Q: What is the target, and where is the site?

A: It is a CHAP domain-containing protein from Nonomuraea, possibly just one domain of it. The site is mostly loops, mixing aromatic, acidic and small residues. The structures and binding effects here are all computed, not measured, and may be mistaken.

Q: The target sequence is MTPEMQKFIELLESQLGYSEKASGYTKFGEWYGKNVEFDADYSGAPWCEMYLSWAAHKLGYEEWVGQFAWTVAHAKWFKEQDAWGKKPKPGAFVYYDWSGSNDLDNIDHVGIVTKVEGDKIFTIEGNIDGGVAKRKERDTGKVVGYGYPEQIKARLDEDAAREAAEAKKKAEEQASVPPGPGTDVGVLQMPDESLTGGSEATEETKEDTGSQRPHPRSEGSP

The starting 90-residue minibinder, our first template, is MKIITLKKFFKKYGEEEKAKELKELAKKYGLEAAIGEDNENGQLFILFYKKDENGEMTTIVKILKIPAEDAKNIEKVYEIIKEYIEEELQ

The predicted pose of the binder on its target:
């Protein structure tokens, strides 16, 4: 696991034992409805996804972890990014269907794998056993699949490194252009705005990712 | 949680007319309604949402838990959802 995933898991561990109120109220649902949806009241909703999204938001990891209220939507998001599979590993999100259908559209619960021992997985999960954040030891019989946040992170890091190398190469090419007599090449080849513009776009992209709602087709189609 | 239509939910109990009534009542407030089922914990939820011009769900406005003691009685479920529409949607 990456250091970032270790921090993510540690933040989730800090909330173990949190229990929803008798009304179904949770701080995770309230946070999500207020801050991600703005006009929604999700405080009484099932919160296994919003627990994970809350931790991702606190750490700024939305771009590779995701930000979702709904399990099917989040699982589809992993699959669309080629970060979905059948292999358990530490740092993977595990998706369950308690009916046992093995159908992605029937997923109804999520957790994060912290350890794998033989045919058992060890997890942290929200909204379990009457609405508690708990560790679980489970067999894989009800597992539909796994999402891999660290695969998405690795691709983002690789893309960023490639973009930085290309920008550096272009800057070096412009700096090497010989000037006419009396012209200073270093002054004429000041770095362009492409070297200064990336970080704000990244932040806007993270907020846009966090605004996604559950997909209507999976929820509205009986 | 699995989300199904009011019609599909109440049809399981032979009560499709109740689904019609609740659907029309929610429409008076400009909203659609659906049922969320959590069968592992025996829990039910009512979701209120908006549709876009193409009929697709866009925004879930409110999600309310139906108390676990009431979730097993279809008549109580109907009355609770009706009360939520009349008292909670503003």
């Amino acid at each position: 696991m990456t250091p970032e995933m270790q921090k993510f898991i540690e933040l989730l561990e800090s909330q173990l034992g949190y229990s929803e109120k008798a009304s179904g109220y949770t701080k995770f649902g309230e946070w999500y409805g207020k801050n991600v949806e703005f006009d929604a009241d999700y405080s009484g909703a099932p919160w296994c996804e919003m627990y994970l999204s809350w931790a991702a938001h606190k750490l700024g990891y939305e771009e590779w972890v995701g930000q979702f209220a709904w399990t099917v939507a989040h699982a589809k998001w992993f699959k669309e990014q080629d970060a979905w599979g059948k292999k358990p590993k530490p740092g993977a999100f595990v998706y369950y269907d308690w009916s046992g259908s093995n159908d992605l559209d029937n997923i109804d619960h999520v957790g994060i794998v912290t350890k794998v021992e033989g045919d058992k997985i060890f997890t942290i999960e929200g909204n379990i056993d009457g609405g508690v954040a708990k560790r679980k030891e489970r067999d894989t019989g009800k597992v539909v699949g796994y999402g891999y946040p660290e695969q998405i992170k690795a691709r983002l890091d690789e893309d960023a490194a490639r973009e930085a190398a290309e920008a550096k190469k272009k800057a070096e090419e412009q700096a090497s252009v010989p000037p006419g007599p009396g012209t200073d090449v270093g002054v004429l080849q000041m770095p362009d705005e492409s070297l200064t513009g990336g970080s704000e776009a990244t932040e806007e992209t993270k907020e846009d990712t966090g605004s996604q709602r559950p997909h209507p087709r999976s929820e509205g189609s009986p | 949680m699995k989300i199904i239509t009011l019609k599909k939910f109440f049809k399981k109990y032979g009560e499709e007319e109740k689904a019609k009534e609740l659907k029309e009542l929610a429409k008076k407030y400009g909203l659609e309604a659906a049922i969320g089922e959590d069968n592992e914990n025996g829990q039910l939820f009512i979701l209120f949402y908006k549709k876009d011009e193409n009929g697709e769900m866009t925004t879930i406005v409110k999600i309310l838990k139906i108390p676990a003691e009431d979730a097993k009685n279809i008549e109580k479920v109907y009355e609770i959802i009706k009360e939520y529409i009349e008292e909670e949607l503003q």

Each variant mutates the current template and is compared with it. What does F45L do?

A: Binder Phe45, on strand 3, rests against target Ala45 and Pro46. Leucine is predicted to impair binding. No reliable pose emerges, perhaps because a flat ring covers these small side chains better.

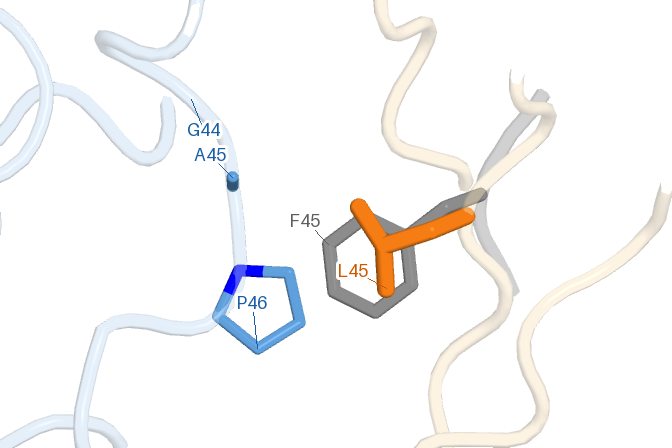
F45L near target Ala45 and Pro46, with the old side chain gray, the new one orange and target residues blue. Each close-up shows one of several predicted models, with close polar atoms joined by dashes; the text follows the consensus of the predictions, so the two can differ.

Q: What about M57H?

A: Met57, in a binder loop, only grazes target Glu219. Predicted binding is essentially unchanged. The pose shifts and histidine finds no lasting partner, suggesting this side chain contributes little.

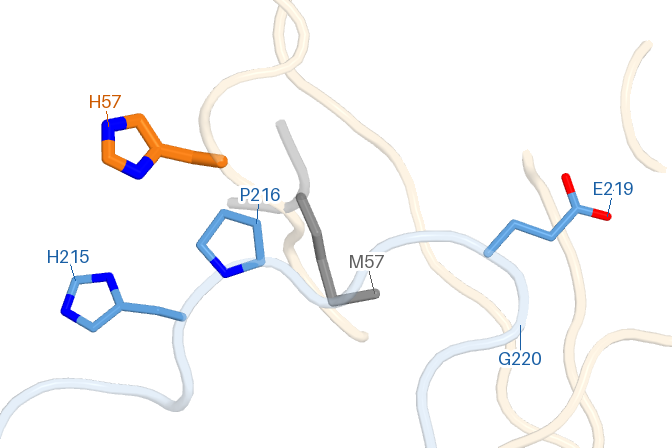
M57H near target His215, Pro216 and Glu219.

Q: And K2I?

A: Binder Lys2, on strand 1, forms salt bridges with target Asp97 and Asp108 and lies against Asn106. The mutation is predicted to impair binding. The placement becomes uncertain, plausibly because isoleucine offers this acidic patch no charge.

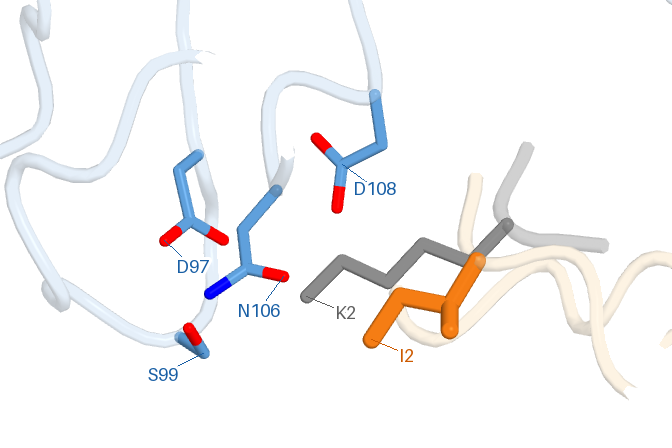
K2I, overlaid on the template's pose, near target Asp97, Asn106 and Asp108.

Q: How does M1V+M57V+K62N fare?

A: Binder Met1 touches target Pro46 and Trp70, Met57 brushes target Glu219, and Lys62 pairs with target Asp41. Together the mutations are predicted to impair binding. The pose is unresolved; lost nonpolar reach or lost charge could each be responsible.

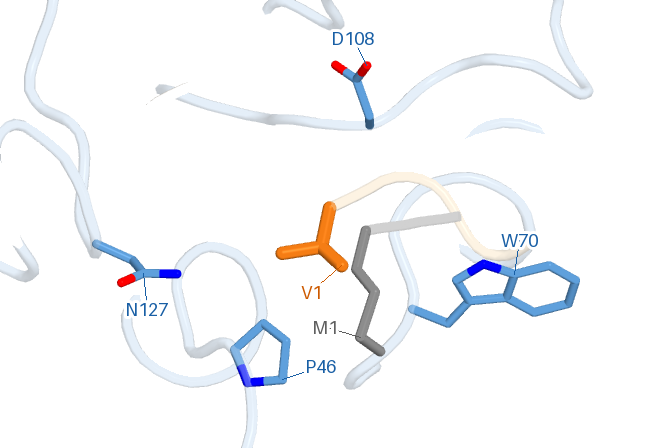
M1V near target Pro46 and Trp70.

Q: What happens with E40N?

A: Glu40, in a binder loop, leans on target Trp98 and hydrogen-bonds to it. Asparagine is predicted to improve binding greatly, and this variant becomes the template. In a shifted pose, Asn40 hydrogen-bonds to target Trp98, His109 and the Asn127 backbone. Binder Asp38, Asn39 and Asn41 also gain contacts, with target Pro46, Asp108 and Asn127 respectively. A short, neutral amide can both donate and accept hydrogen bonds, which probably lets the loop settle beside the acidic Asp108.

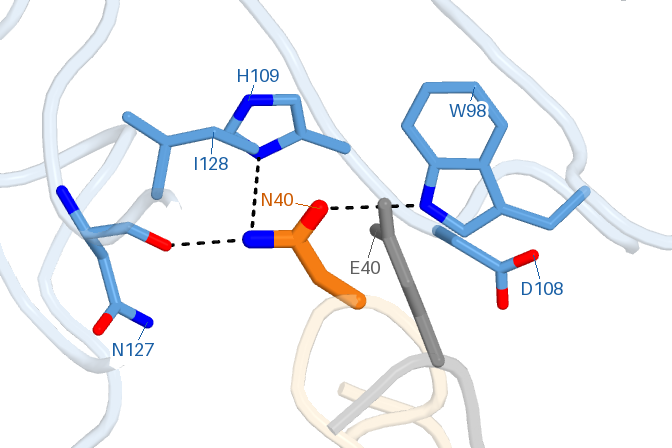
E40N near target Trp98, His109 and Asn127.

Q: And E24K+T59K+I60V?

A: Binder Glu24, on helix 2, and Thr59, on strand 4, have no stable partners. Binder Ile60 contacts target Tyr42 and Trp70, with a backbone hydrogen bond to Tyr42. This set is predicted to improve binding substantially, so it joins E40N in the template. Lys59 reaches the backbone of target Glu37 and Phe38, Val60 keeps the old contacts, and Lys24 makes none. Binder Leu47 also regains its starting contact with target Trp70. Lysine donating to backbone carbonyls is an appealing explanation, but no mutation's share is isolated.

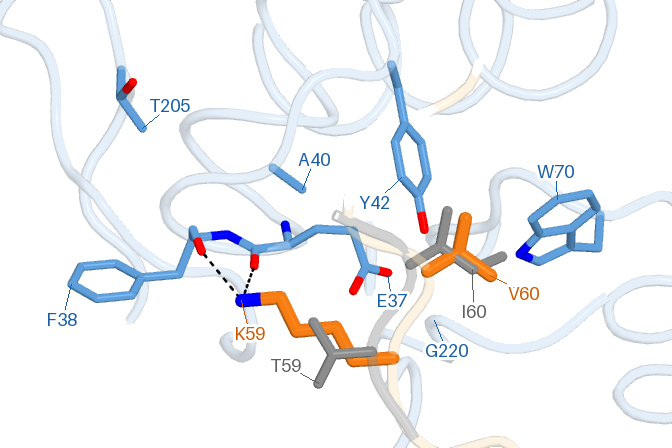
I60V and T59K near target Glu37, Phe38, Tyr42 and Trp70.

Q: What does F45S+E56K+T58S do?

A: Binder Phe45 covers target Ala45 and Pro46, while binder Glu56 and Thr58 hold no steady contacts. The combination is predicted to impair binding severely. It yields no trustworthy pose. Losing the ring is the natural suspect, though three things change at once.

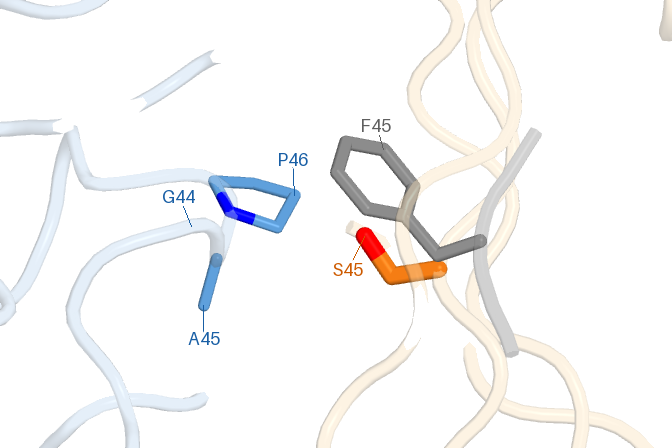
F45S near target Gly44, Ala45 and Pro46.

Q: How about N39L+I63V+K65M?

A: Binder Asn39 hydrogen-bonds to target Asp108. On strand 4, Ile63 nestles against target Tyr42, Ala45 and Trp70, and Lys65 engages target Glu20 and the Ala22 backbone. These mutations are predicted to impair binding. Leu39 now touches target Trp98 and Met65 touches Gly24, while Val63 keeps Ala45 and its backbone bond to Asp41 but loses both aromatics. Binder Lys62 loses its salt bridge too. New contacts elsewhere apparently cannot offset the lost charge pairs and packing.

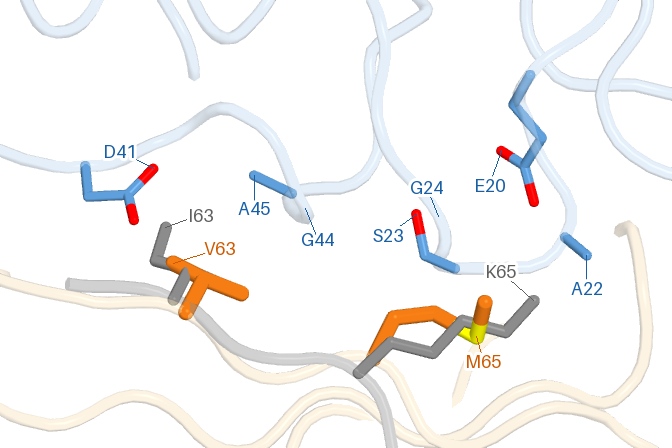
I63V and K65M near target Glu20, Gly24, Asp41 and Ala45.

Q: And K2W+Q43F+K59F?

A: In this template, binder Lys2 lies against target Asn106, Gln43 skims target Glu20, and Lys59 bonds to the backbone of target Glu37 and Phe38. The three aromatics are predicted to impair binding sharply. No dependable pose remains. Bulky rings may suit these polar surroundings poorly, and phenylalanine cannot replace lysine's hydrogen bonds.

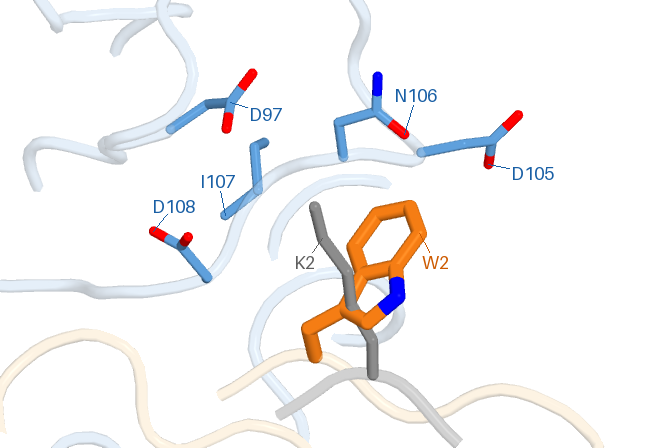
K2W near target Asp97, Asn106 and Asp108.

Q: What comes of N40D+K59S+I63M?

A: Binder Asn40 bonds to target Trp98, His109 and Asn127, Lys59 holds the backbone at target Glu37 and Phe38, and Ile63 contacts target Tyr42, Ala45 and Trp70. Changing all three is predicted to impair binding heavily. The binder has no clear placement. Aspartate brings negative charge back near target Asp108, serine is short and methionine is shaped differently, so any could contribute.

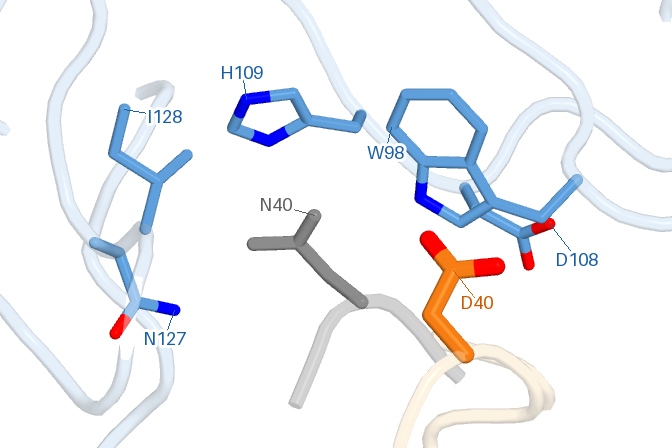
N40D, overlaid on the template's pose, near target Trp98, Asp108 and His109.

Q: What about I3W+N40W+K62Y?

A: Binder Ile3 touches target Trp70, Asn40 sits among target Trp98, His109 and Asn127, and Lys62 pairs with target Asp41. This variant is predicted to impair binding greatly. Its pose is in doubt. Crowding and a lost salt bridge are both plausible causes.

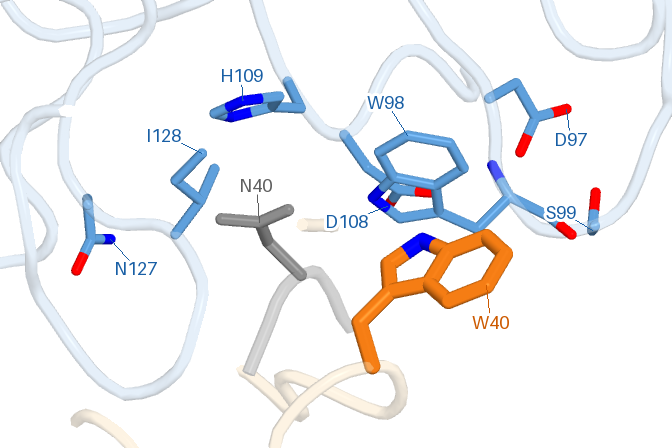
N40W, overlaid on the template's pose, near target Trp98, His109 and Asn127.

Q: And Q43R?

A: Binder Gln43, on strand 3, makes only glancing contact with target Glu20. Arginine is predicted to impair binding. Yet it forms a salt bridge with Glu20 and a hydrogen bond to target Asn127, and other binder residues gain contacts too. The contacts leave this result unexplained.

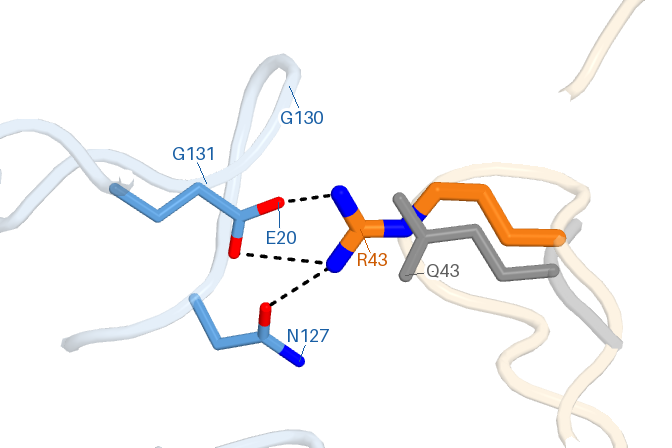
Q43R near target Glu20 and Asn127.

Q: How does N40E+M57L+K59T turn out?

A: Binder Asn40 links target Trp98, His109 and Asn127, Met57 has no regular partner, and Lys59 bonds to target Glu37 and Phe38. The set is predicted to impair binding by a wide margin. The pose shifts: Glu40 retains only Trp98, Thr59 loses its hold, and Leu57 just brushes target Arg217. Binder Asp38 and Asn41 also give up contacts. Restoring two starting residues probably undoes the earlier hydrogen-bond networks.

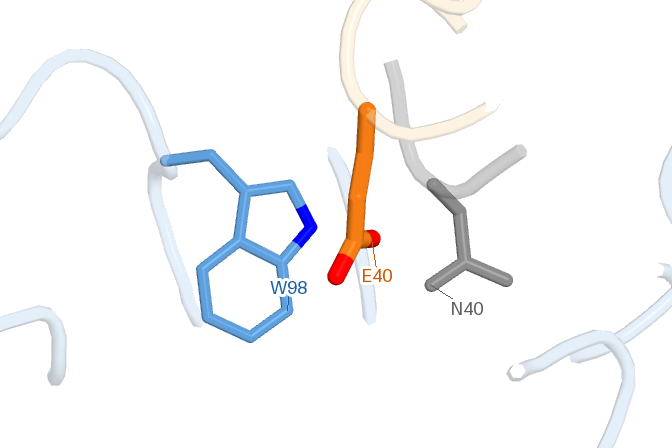
N40E near target Trp98, with the template overlaid on the new pose.

Q: What does F45S do alone?

A: It replaces the binder ring resting on target Ala45 and Pro46, and is predicted to impair binding severely. No credible pose is found. This mutation is therefore enough to account for the F45S+E56K+T58S result, and with F45L it suggests the patch needs a broad nonpolar face.

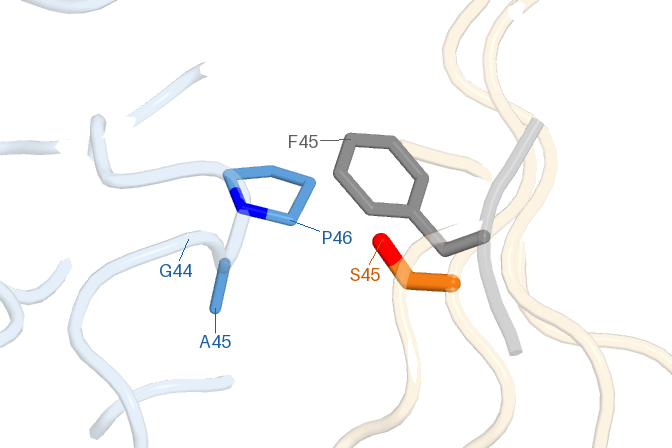
F45S beside target Ala45 and Pro46.

Q: And T58S alone?

A: Binder Thr58, on strand 4, has no lasting target contact. Serine is predicted to leave binding about the same. It finds no partner either, so the missing methyl group seems unimportant, and the template keeps threonine.

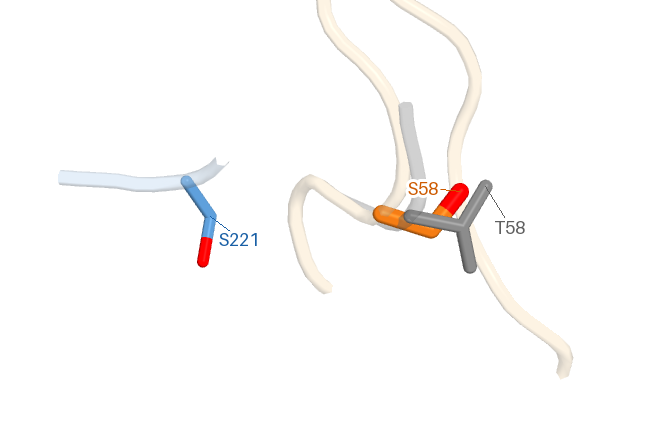
T58S near target Ser221.

Q: What about K62N by itself?

A: Binder Lys62 lies along target Asp41 and forms a salt bridge with it. Asparagine is predicted to impair binding markedly. The pose becomes unreliable, likely because the amide lacks lysine's reach and charge. Those may matter here because the flanking binder residues, Val61 and Ile63, both make backbone hydrogen bonds to that same aspartate.

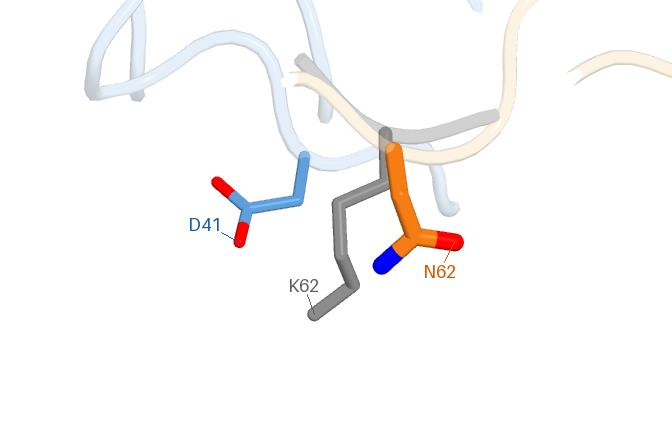
K62N, overlaid on the template's pose, near target Asp41.

Q: And N40F+N41T+M57Y?

A: Binder Asn40 bonds to target Trp98, His109 and Asn127, Asn41 bonds to target Asn127 and Gly130, and Met57 is unengaged. These mutations are predicted to impair binding strongly. In a different pose, Phe40 lies against target Trp98, His109 and Ile128, Thr41 hardly reaches Asn127, and Tyr57 stays free. Nonpolar contact seems a poor substitute for the two asparagines' hydrogen bonds.

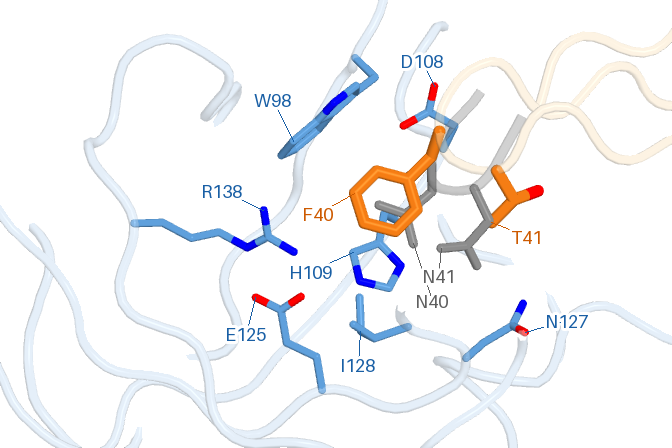
N40F and N41T near target Trp98, His109, Asn127 and Ile128, with the template overlaid on the new pose.

Q: What does K62S do?

A: It removes the binder lysine paired with target Asp41, and is predicted to impair binding drastically. There is no convincing pose. As with asparagine, a short polar side chain apparently cannot stand in for the salt bridge.

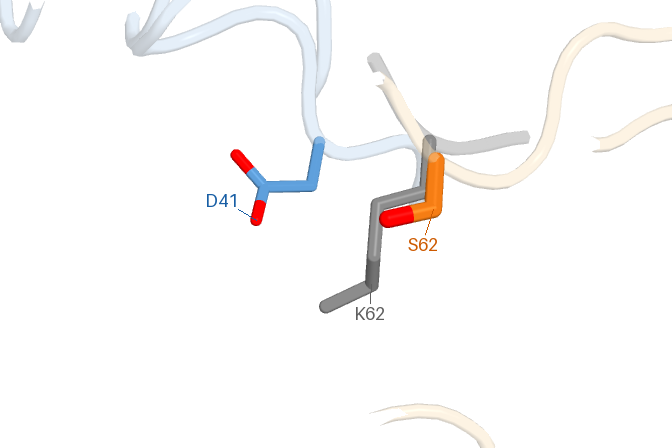
K62S, overlaid on the template's pose, near target Asp41.

Q: Which design is best overall?

A: The one carrying E24K+E40N+T59K+I60V. It is predicted to bind far better than the starting design, with a confidently modelled interface. Its sequence is MKIITLKKFFKKYGEEEKAKELKKLAKKYGLEAAIGEDNNNGQLFILFYKKDENGEMTKVVKILKIPAEDAKNIEKVYEIIKEYIEEELQ

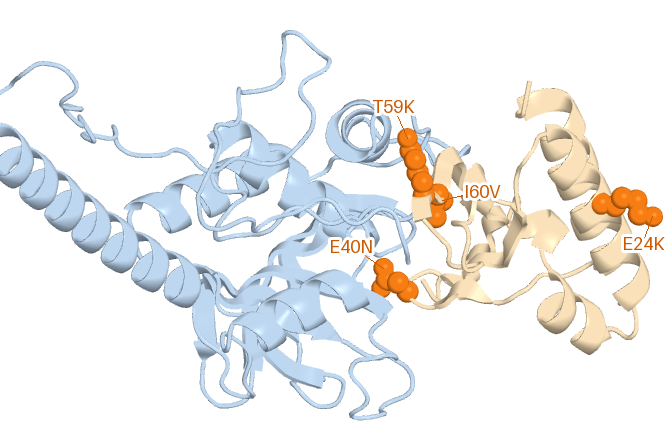
The final complex, with the target pale blue, the binder pale orange and the side chains that differ from the start as orange spheres.

Q: What does this target want from a binder?

A: The predictions favor a binder strand that hydrogen-bonds to target Asp41 and Tyr42 through the backbone of positions 60, 61 and 63, with a long, positive side chain, Lys62, meeting Asp41. They favor an aromatic ring at binder position 45 over target Ala45 and Pro46, and a small, neutral amide at position 40 among target Trp98, His109 and Asn127, flanked by binder Asn39 and Asn41.

Binder Met1, Ile3, Leu47, Val60 and Ile63 give target Trp70 nonpolar company, while binder Lys59 reaches the backbone of target Glu37 and Phe38 and Lys65 pairs with target Glu20. Their value is less certain, since none is changed alone. Binder positions 57 and 58 appear tolerant.

The predictions disfavor shrinking binder Phe45, neutralizing Lys62, replacing Lys2 with a nonpolar residue, and placing an acid or a bulky ring at position 40. They also disfavor arginine at position 43, where an extra salt bridge does not bring better predicted binding.